Side-chain substitutions in a minibinder against an unannotated Actinomycetes protein

The site on this target, an unannotated protein from an Actinomycetes bacterium (possibly a single domain of it), posed a mixed chemical problem. Small and aliphatic side chains on its helices lay among acidic residues and beside a loop with accessible backbone. A binder had to cover the nonpolar surface while accommodating the polar groups around it. All structures and outcomes below came from computational prediction, and binding was never measured.

Target sequence: MVDTDGQWFLYGRSDEAINVAGKRLGPSEVESVLVSDPAVAEAATVGVPHETKGEAVWCFWVPVDPEGEDVSPRLRELVAAELGRPFAPSRVVRVPALPKTRSAKILRRAVRAVAIGEDPGDLSSAENPESLEAIAQAIAASDQ

Starting binder sequence: SEEERRLLKEFYPKFKEAVKRGYTEKELFSLLFNFLKENGFNPYSKKYFRLYRKMLRRARKEQ

Predicted structure:
Amino acid sequence: MVDTDGQWFLYGRSDEAINVAGKRLGPSEVESVLVSDPAVAEAATVGVPHETKGEAVWCFWVPVDPEGEDVSPRLRELVAAELGRPFAPSRVVRVPALPKTRSAKILRRAVRAVAIGEDPGDLSSAENPESLEAIAQAIAASDQ
Amino acid sequence: SEEERRLLKEFYPKFKEAVKRGYTEKELFSLLFNFLKENGFNPYSKKYFRLYRKMLRRARKEQ
């Protein structure tokens, strides 16, 4: 799948793109696939530094039903099927919430900071800053 | 650091007692998270995620 250069300045910032093994991936493309699954209420996709691929794709999803099955393996396969195997997420993590602004914009930078083990910084713009501790806990639990 | 290790050694008995009292995994994680934050460490650092898992395993075996 070949990236088309002519539309980068119109549809997205290059600092949001994830570089996976030399290919560009938009986080919103992955998130659209994830939310097409009826179990998924919200999703966030971030790139995490990877020793050999440039970046690895990590996905976080909020279930429609908190008591429902953890379908993370199904979601990983869904992304691989829809976008191609090179873009299969290396991690798909169920979380109770995602950090958002008052206008409901997901704070991907804060999520990425937690994913790479960095302090997410000033969270005064987040309506639900406690979600980042919960994301850290979900990551810690899934690492074995 | 040396101070970090000393503080975590002093912390562990409190964590172990919380495990004994039946705290949930969310509560146990929050206990370490807040301790690190209060002592000026970055609680999001991945080394503390590994530490959390090791402390939990150890405390459960010692019950």
């Amino acid at each position: 799948m070949v990236d088309t250069d002519g539309q980068w300045f119109l549809y997205g910032r290059s600092d949001e793109a994830i570089n996976v093994a030399g290919k560009r991936l938009g986080p919103s493309e992955v998130e659209s696939v994830l939310v097409s699954d009826p179990a998924v209420a919200e999703a966030a996709t971030v790139g995490v530094p990877h020793e050999t691929k440039g970046e690895a794709v990590w996905c976080f999803w909020v279930p429609v039903d908190p008591e429902g099955e953890d379908v993370s393996p199904r979601l990983r396969e869904l992304v691989a099927a829809e976008l191609g195997r090179p873009f299969a997420p290396s991690r798909v993590v169920r979380v109770p919430a995602l950090p958002k602004t008052r206008s409901a914009k997901i704070l991907r930078r804060a999520v990425r900071a937690v994913a790479i083990g960095e302090d997410p910084g000033d969270l005064s713009s987040a309506e639900n800053p406690e979600s980042l501790e919960a994301i850290a806990q979900a990551i810690a639990a899934s690492d074995q | 650091s040396e101070e970090e290790r000393r503080l975590l050694k002093e912390f562990y008995p409190k964590f172990k007692e919380a495990v004994k009292r039946g705290y949930t995994e969310k509560e146990l994680f929050s206990l370490l998270f807040n301790f690190l934050k209060e002592n000026g460490f970055n609680p999001y650092s991945k080394k503390y995620f590994r530490l959390y898992r090791k402390m939990l395993r150890r405390a459960r075996k010692e019950q």

In the starting model, the binder's second helix placed F29, S30 and F33 against the target helix bearing E133. The following binder loop presented N42 and Y44, and the third helix presented K46, F49 and R53. Each round made substitutions in the current lead, initially this design, and was compared with it.

Round 1. Y23A+S45A scored above the starting design and became the current lead. Both positions lay in binder loops. Residue 23 made no persistent target contact as tyrosine or alanine, and residue 45 only grazed target G117 as serine or alanine. The contacts therefore did not explain the gain, and neither substitution could be credited alone.

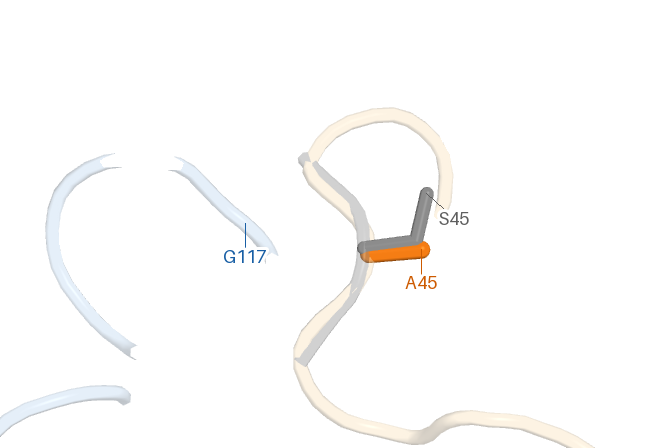
S45A beside target G117, with the old side chain in gray, the new one in orange and target residues in blue. These views use one predicted model apiece and draw its polar contacts as dashes; the description keeps to bonds found in a majority of the models.

Round 2. S30F+A45T was predicted to bind far worse than the current lead. Binder S30, on the second helix, had hydrogen-bonded to target E133, while A45 had only brushed G117. The variant could not be placed reliably on the target. Phenylalanine adds bulk and has no hydroxyl to offer a carboxylate, a plausible cost, but the threonine may also have contributed.

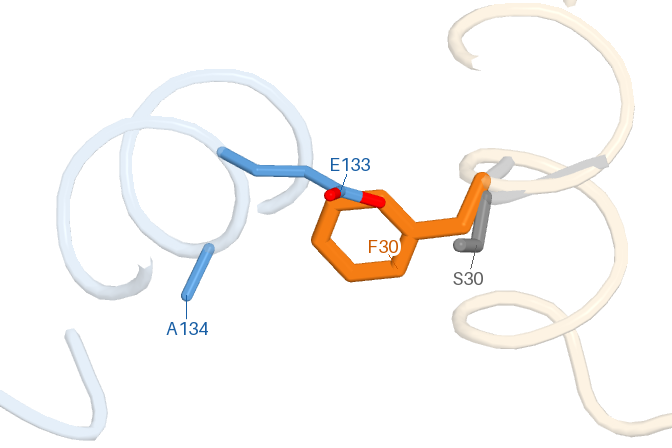
S30F overlaid on the earlier design's pose, with target E133 and A134.

Round 3. K26N+K46N scored below the current lead. On the second helix, N26 gained packing and a hydrogen bond with target Q137, which lysine had scarcely reached, and binder N42 newly packed against D119. On the third helix, however, K46 had hydrogen-bonded to the target's A115 backbone and rested on I116 and G117, whereas the shorter asparagine only skimmed them. That loss may have outweighed the gains, although the substitutions were not separated.

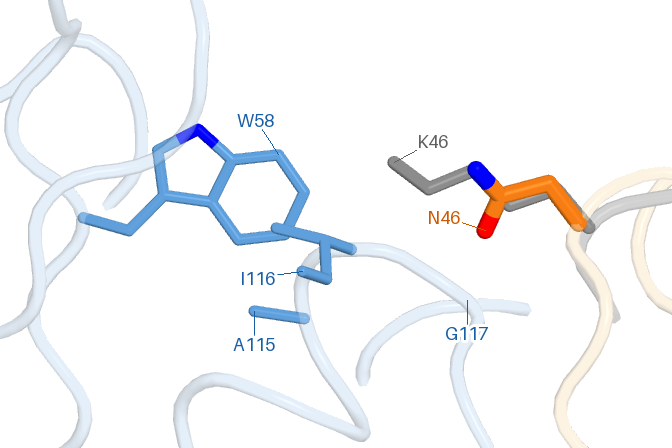
K46N with target W58, A115, I116 and G117.

Round 4. R53E was predicted to be damaging. From the third helix, arginine had formed a salt bridge with target D143 and hydrogen bonds to the backbone of A140 and D143. Glutamate lost these and lay against Q144 instead, while binder F29 lost its packing on A140. A carboxylate probably suited this region poorly, since it repels aspartate and cannot donate to backbone carbonyls.

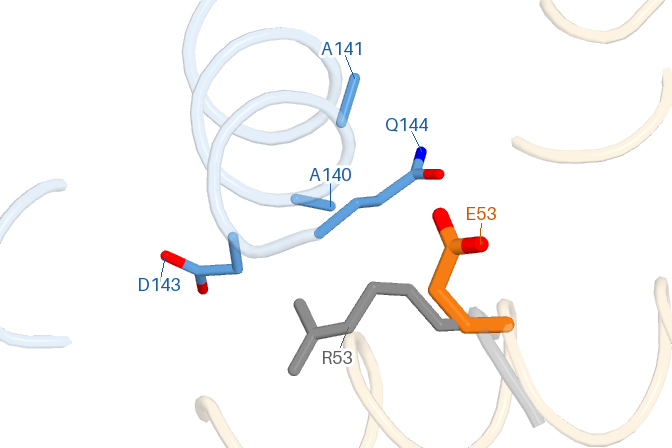
R53E with target A140, A141, D143 and Q144.

Round 5. With S30D, the binder was predicted to bind worse. The serine hydrogen bond to target E133 gave way to a close approach of two negative charges, the likely source of the penalty. Binder F29 also lost its packing on E133, and new packing of K26 against target Q137 did not compensate.

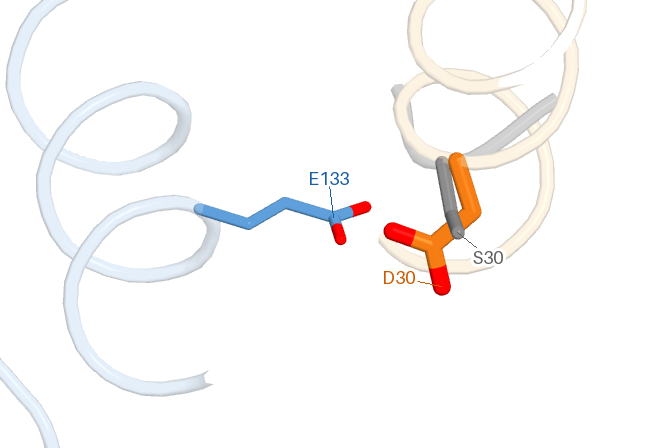
S30D beside target E133.

Round 6. F29N+Y44L scored far below the current lead. Binder F29 had covered target E133, A136, Q137 and A140, and Y44 had reached from its loop onto V114, P120, L132 and A136. No dependable binding geometry emerged for the variant. Replacing both rings with smaller side chains presumably left much of the nonpolar surface uncovered, though the share of each was unresolved.

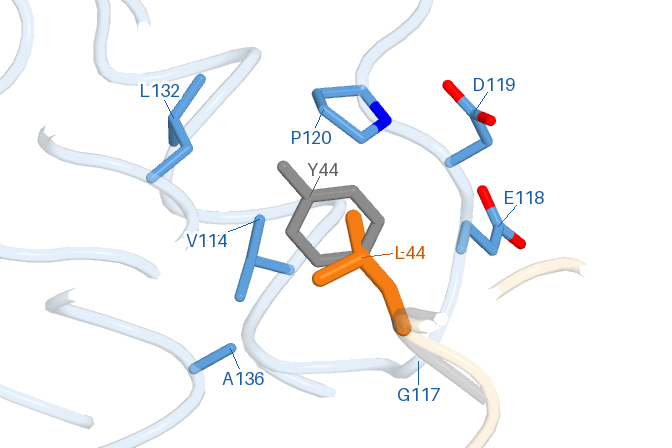
Y44L overlaid on the earlier design's pose, with target V114, G117, E118, D119, P120, L132 and A136.

Round 7. S30G was predicted to bind worse than the current lead. Glycine kept only marginal contact with target E133, and binder F29 again lost its packing there. Because this substitution added neither bulk nor charge, it suggested that the serine hydroxyl was useful in itself, although glycine can also destabilize a helix.

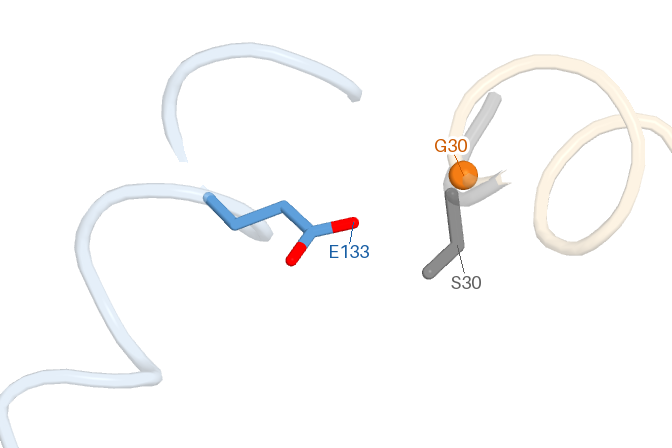
S30G beside target E133.

Round 8. K26R was predicted to be severely damaging. Binder K26 had made only glancing contact with target Q137, yet the arginine variant had no well-defined position on the target. The charge was unchanged, and the sparse original contact did not account for so large an effect.

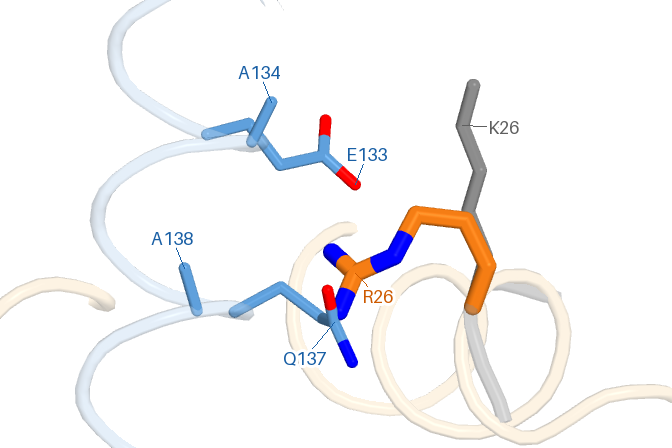
K26R overlaid on the earlier design's pose, with target E133, A134, Q137 and A138.

Round 9. The pair Y44E+R53N scored far below the current lead, and its placement on the target was uncertain. It removed the binder ring that had covered target V114, P120, L132 and A136, along with the arginine that had paired with D143. Burying glutamate against a nonpolar patch would be costly, but either substitution could have contributed.

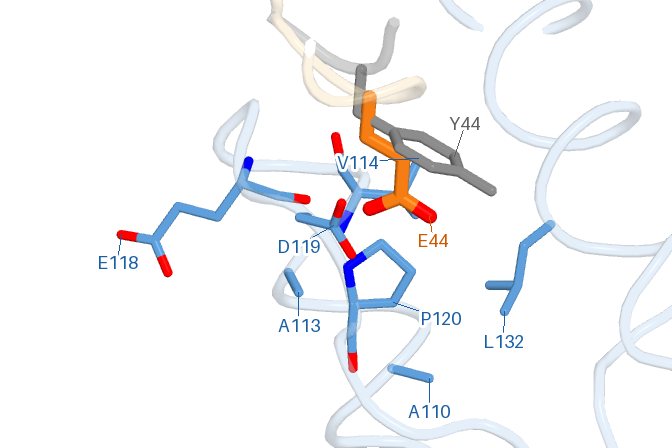
Y44E overlaid on the earlier design's pose, with target A110, A113, V114, E118, D119, P120 and L132.

Round 10. E25Q was predicted to bind worse. Glutamate at this second-helix position had lightly touched target Q137, and glutamine lightly touched Q137 and A141. These peripheral contacts offered no clear reason for the decline, which showed that removing a negative charge near this acidic site was not automatically favored.

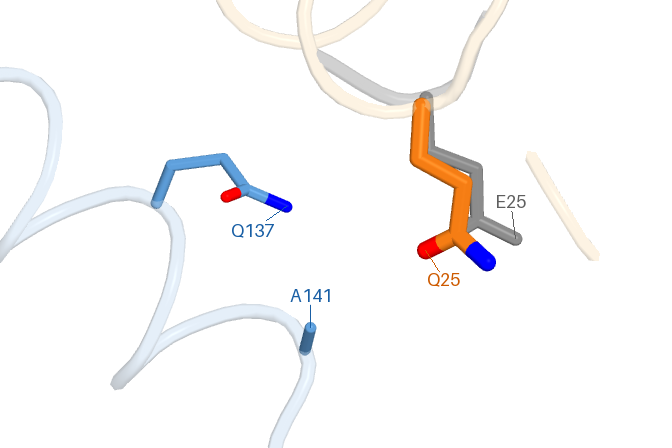
E25Q with target Q137 and A141.

Round 11. A45N was predicted to be tolerated, scoring about level with the current lead, which was retained. Asparagine, like alanine, merely grazed target G117. This binder loop position apparently had room for an amide but gave it no useful partner.

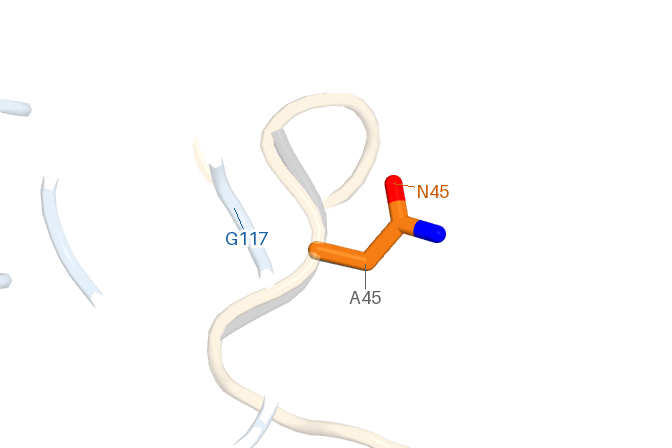
A45N beside target G117.

Round 12. F49L was predicted to be advantageous and was carried forward. On the third helix, phenylalanine had packed against target A136, I139 and A140, and leucine retained I139 and A140. Binder R53 gained packing on A140 as F29 lost it. Leucine may have fitted this aliphatic surface more comfortably than a rigid ring, allowing its neighbors to settle differently.

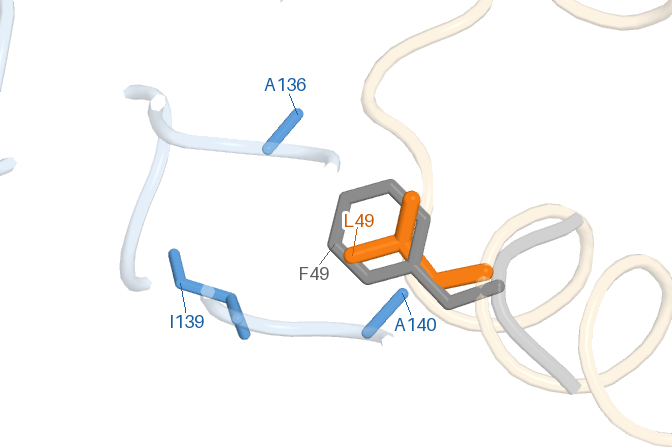
F49L with target A136, I139 and A140.

Round 13. E25N+F29V was predicted to bind far worse than the current lead, and the model gave no reliable arrangement of the complex. Binder E25 had been marginal at target Q137, whereas F29 had spanned E133, A136 and Q137. Valine is short and a poor helix former, making it a reasonable suspect, but round 10 had shown that position 25 was also sensitive.

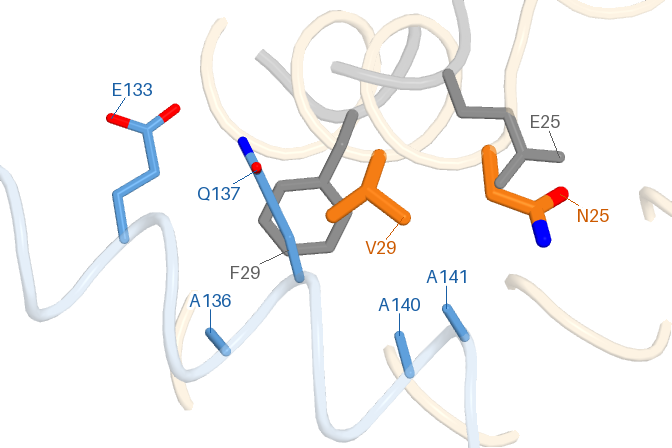
F29V and E25N with target E133, A136, Q137, A140 and A141.

Round 14. F33R+L49T scored far below the current lead. On the second helix, binder F33 had packed against target E133, while L49 had covered I139 and A140. Although arginine could in principle pair with E133, the variant found no convincing placement. Loss of nonpolar packing at either or both positions was a possible cause.

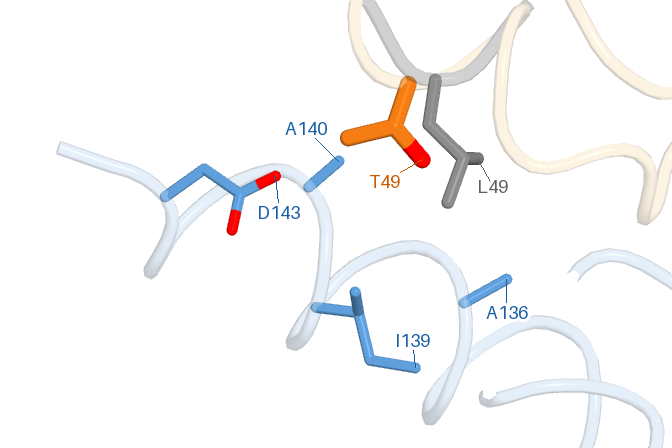
L49T overlaid on the earlier design's pose, with target A136, I139, A140 and D143.

Round 15. F29Y was predicted to be severely damaging. Phenylalanine had lain across target E133, A136 and Q137, and adding a hydroxyl left the binder without a well-supported pose. The hydroxyl may have lacked room or a hydrogen-bond partner. Together with the paired asparagine and valine variants, this suggested a narrow preference for a nonpolar side chain of phenylalanine's size.

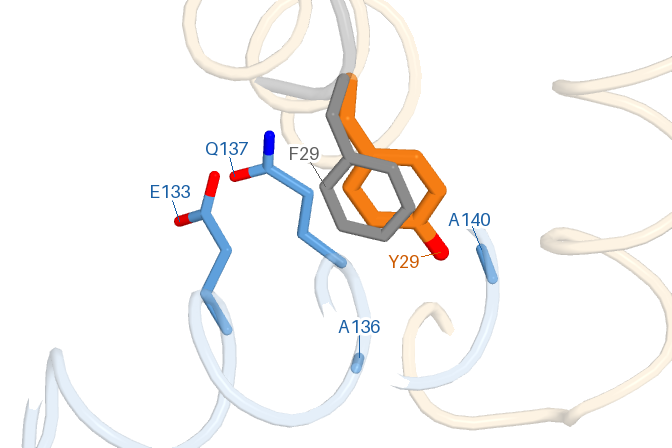
F29Y overlaid on the earlier design's pose, with target E133, A136, Q137 and A140.

Round 16. K46H was predicted to bind better and joined the current lead. By this stage, binder K46 only packed against target I116. Histidine packed on I116 and G117 and hydrogen-bonded to the backbone of A115 and G117. Its ring probably combined a packing surface with well-placed polar nitrogens, which the flexible lysine and the smaller asparagine of round 3 supplied less effectively.

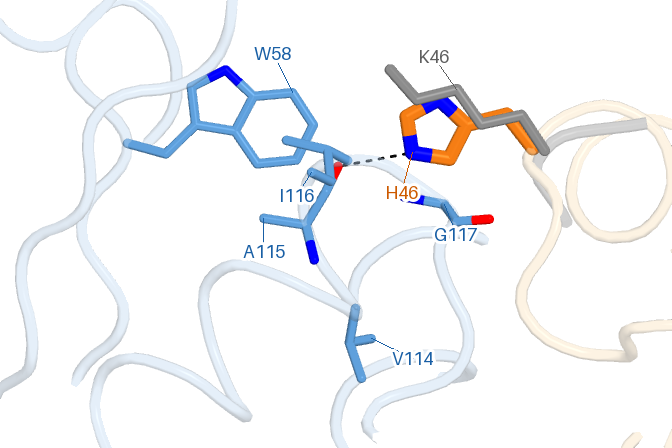
K46H with target W58, V114, A115, I116 and G117.

Round 17. S30Y scored below the current lead. Tyrosine packed against target E133 and hydrogen-bonded to the A134 backbone, but the serine's bond to E133 was lost. Binder F29 exchanged packing on E133 for A140, and Y44 gained packing on E133. The new contacts apparently did not replace a small donor directed at the carboxylate, consistent with the other variants at position 30.

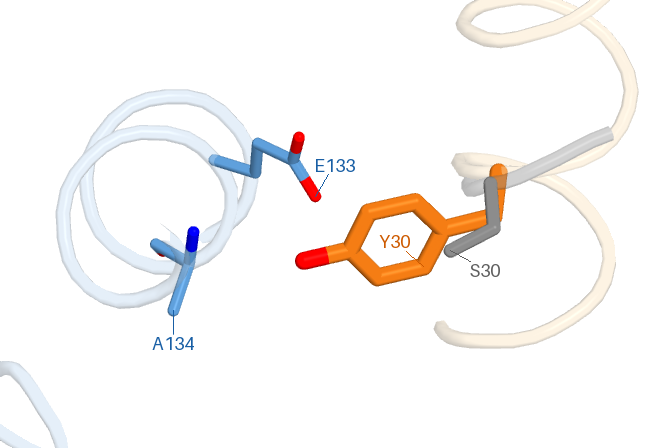
S30Y with target E133 and A134.

Round 18. With N42V, the design was predicted to bind far worse. The asparagine in the binder loop had hydrogen-bonded to the backbone of target G117, whereas valine only packed against D119. Losing that bond was a likely cause, and a branched nonpolar residue may also have disfavored the loop shape that presented Y44.

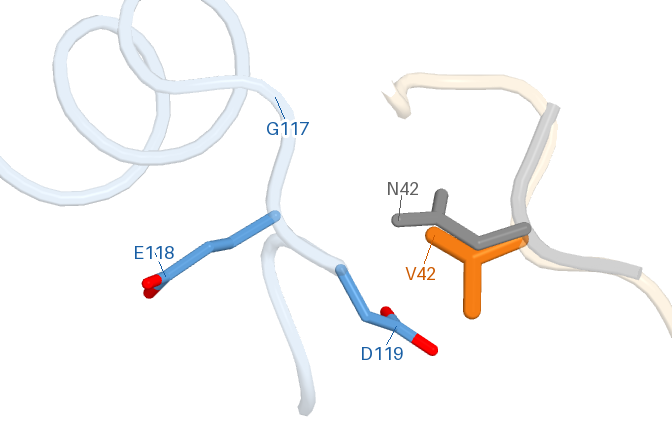
N42V with target G117, E118 and D119.

Round 19. R53K was predicted to be tolerated, scoring about the same as the current lead, and was not adopted. Binder R53 by now only packed on target A140, and lysine just skirted A140, D143 and Q144. Elsewhere, binder E25 gained a backbone hydrogen bond with target Q137, and N42 packed on D119. Set beside R53E, this suggested that charge mattered more here than a particular contact.

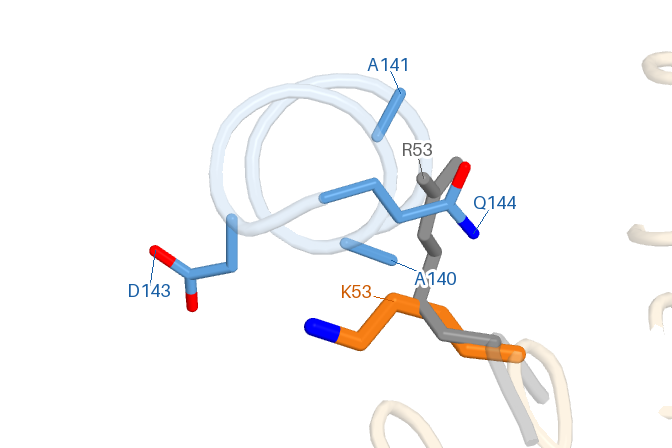
R53K with target A140, A141, D143 and Q144.

The best design overall was that of round 16, carrying Y23A+S45A+F49L+K46H. It scored far above the starting design, and its interface was predicted with confidence.

Final binder sequence: SEEERRLLKEFYPKFKEAVKRGATEKELFSLLFNFLKENGFNPYAHKYLRLYRKMLRRARKEQ

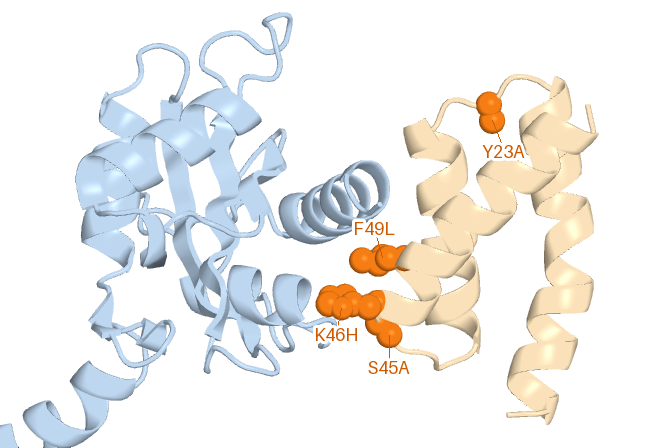
The final complex, with the target in pale blue, the binder in pale orange and side chains that differ from the start as orange spheres.

The predictions favored a nonpolar center bordered by well-placed hydrogen bonds. Binder F29 lay across target E133, A136 and Q137, with F33 also against E133. Y44 covered target V114, D119, P120, L132 and A136, and leucine was preferred to phenylalanine at position 49, where it finally met A136, I139 and A140. The evidence for keeping F33 and Y44 came only from paired substitutions. At the border, the models favored a small hydroxyl at binder position 30 for target E133, asparagine at 42 for the G117 backbone, histidine at 46 for the A115 and G117 backbone, and arginine or lysine at 53, near D143.

The predictions disfavored acidic residues at binder positions 30 and 53, glycine or aromatic rings at 30, tyrosine at 29 and valine at 42. Position 45 accepted alanine or asparagine, whereas E25 and K26 were best left unchanged despite their slight contact with the target.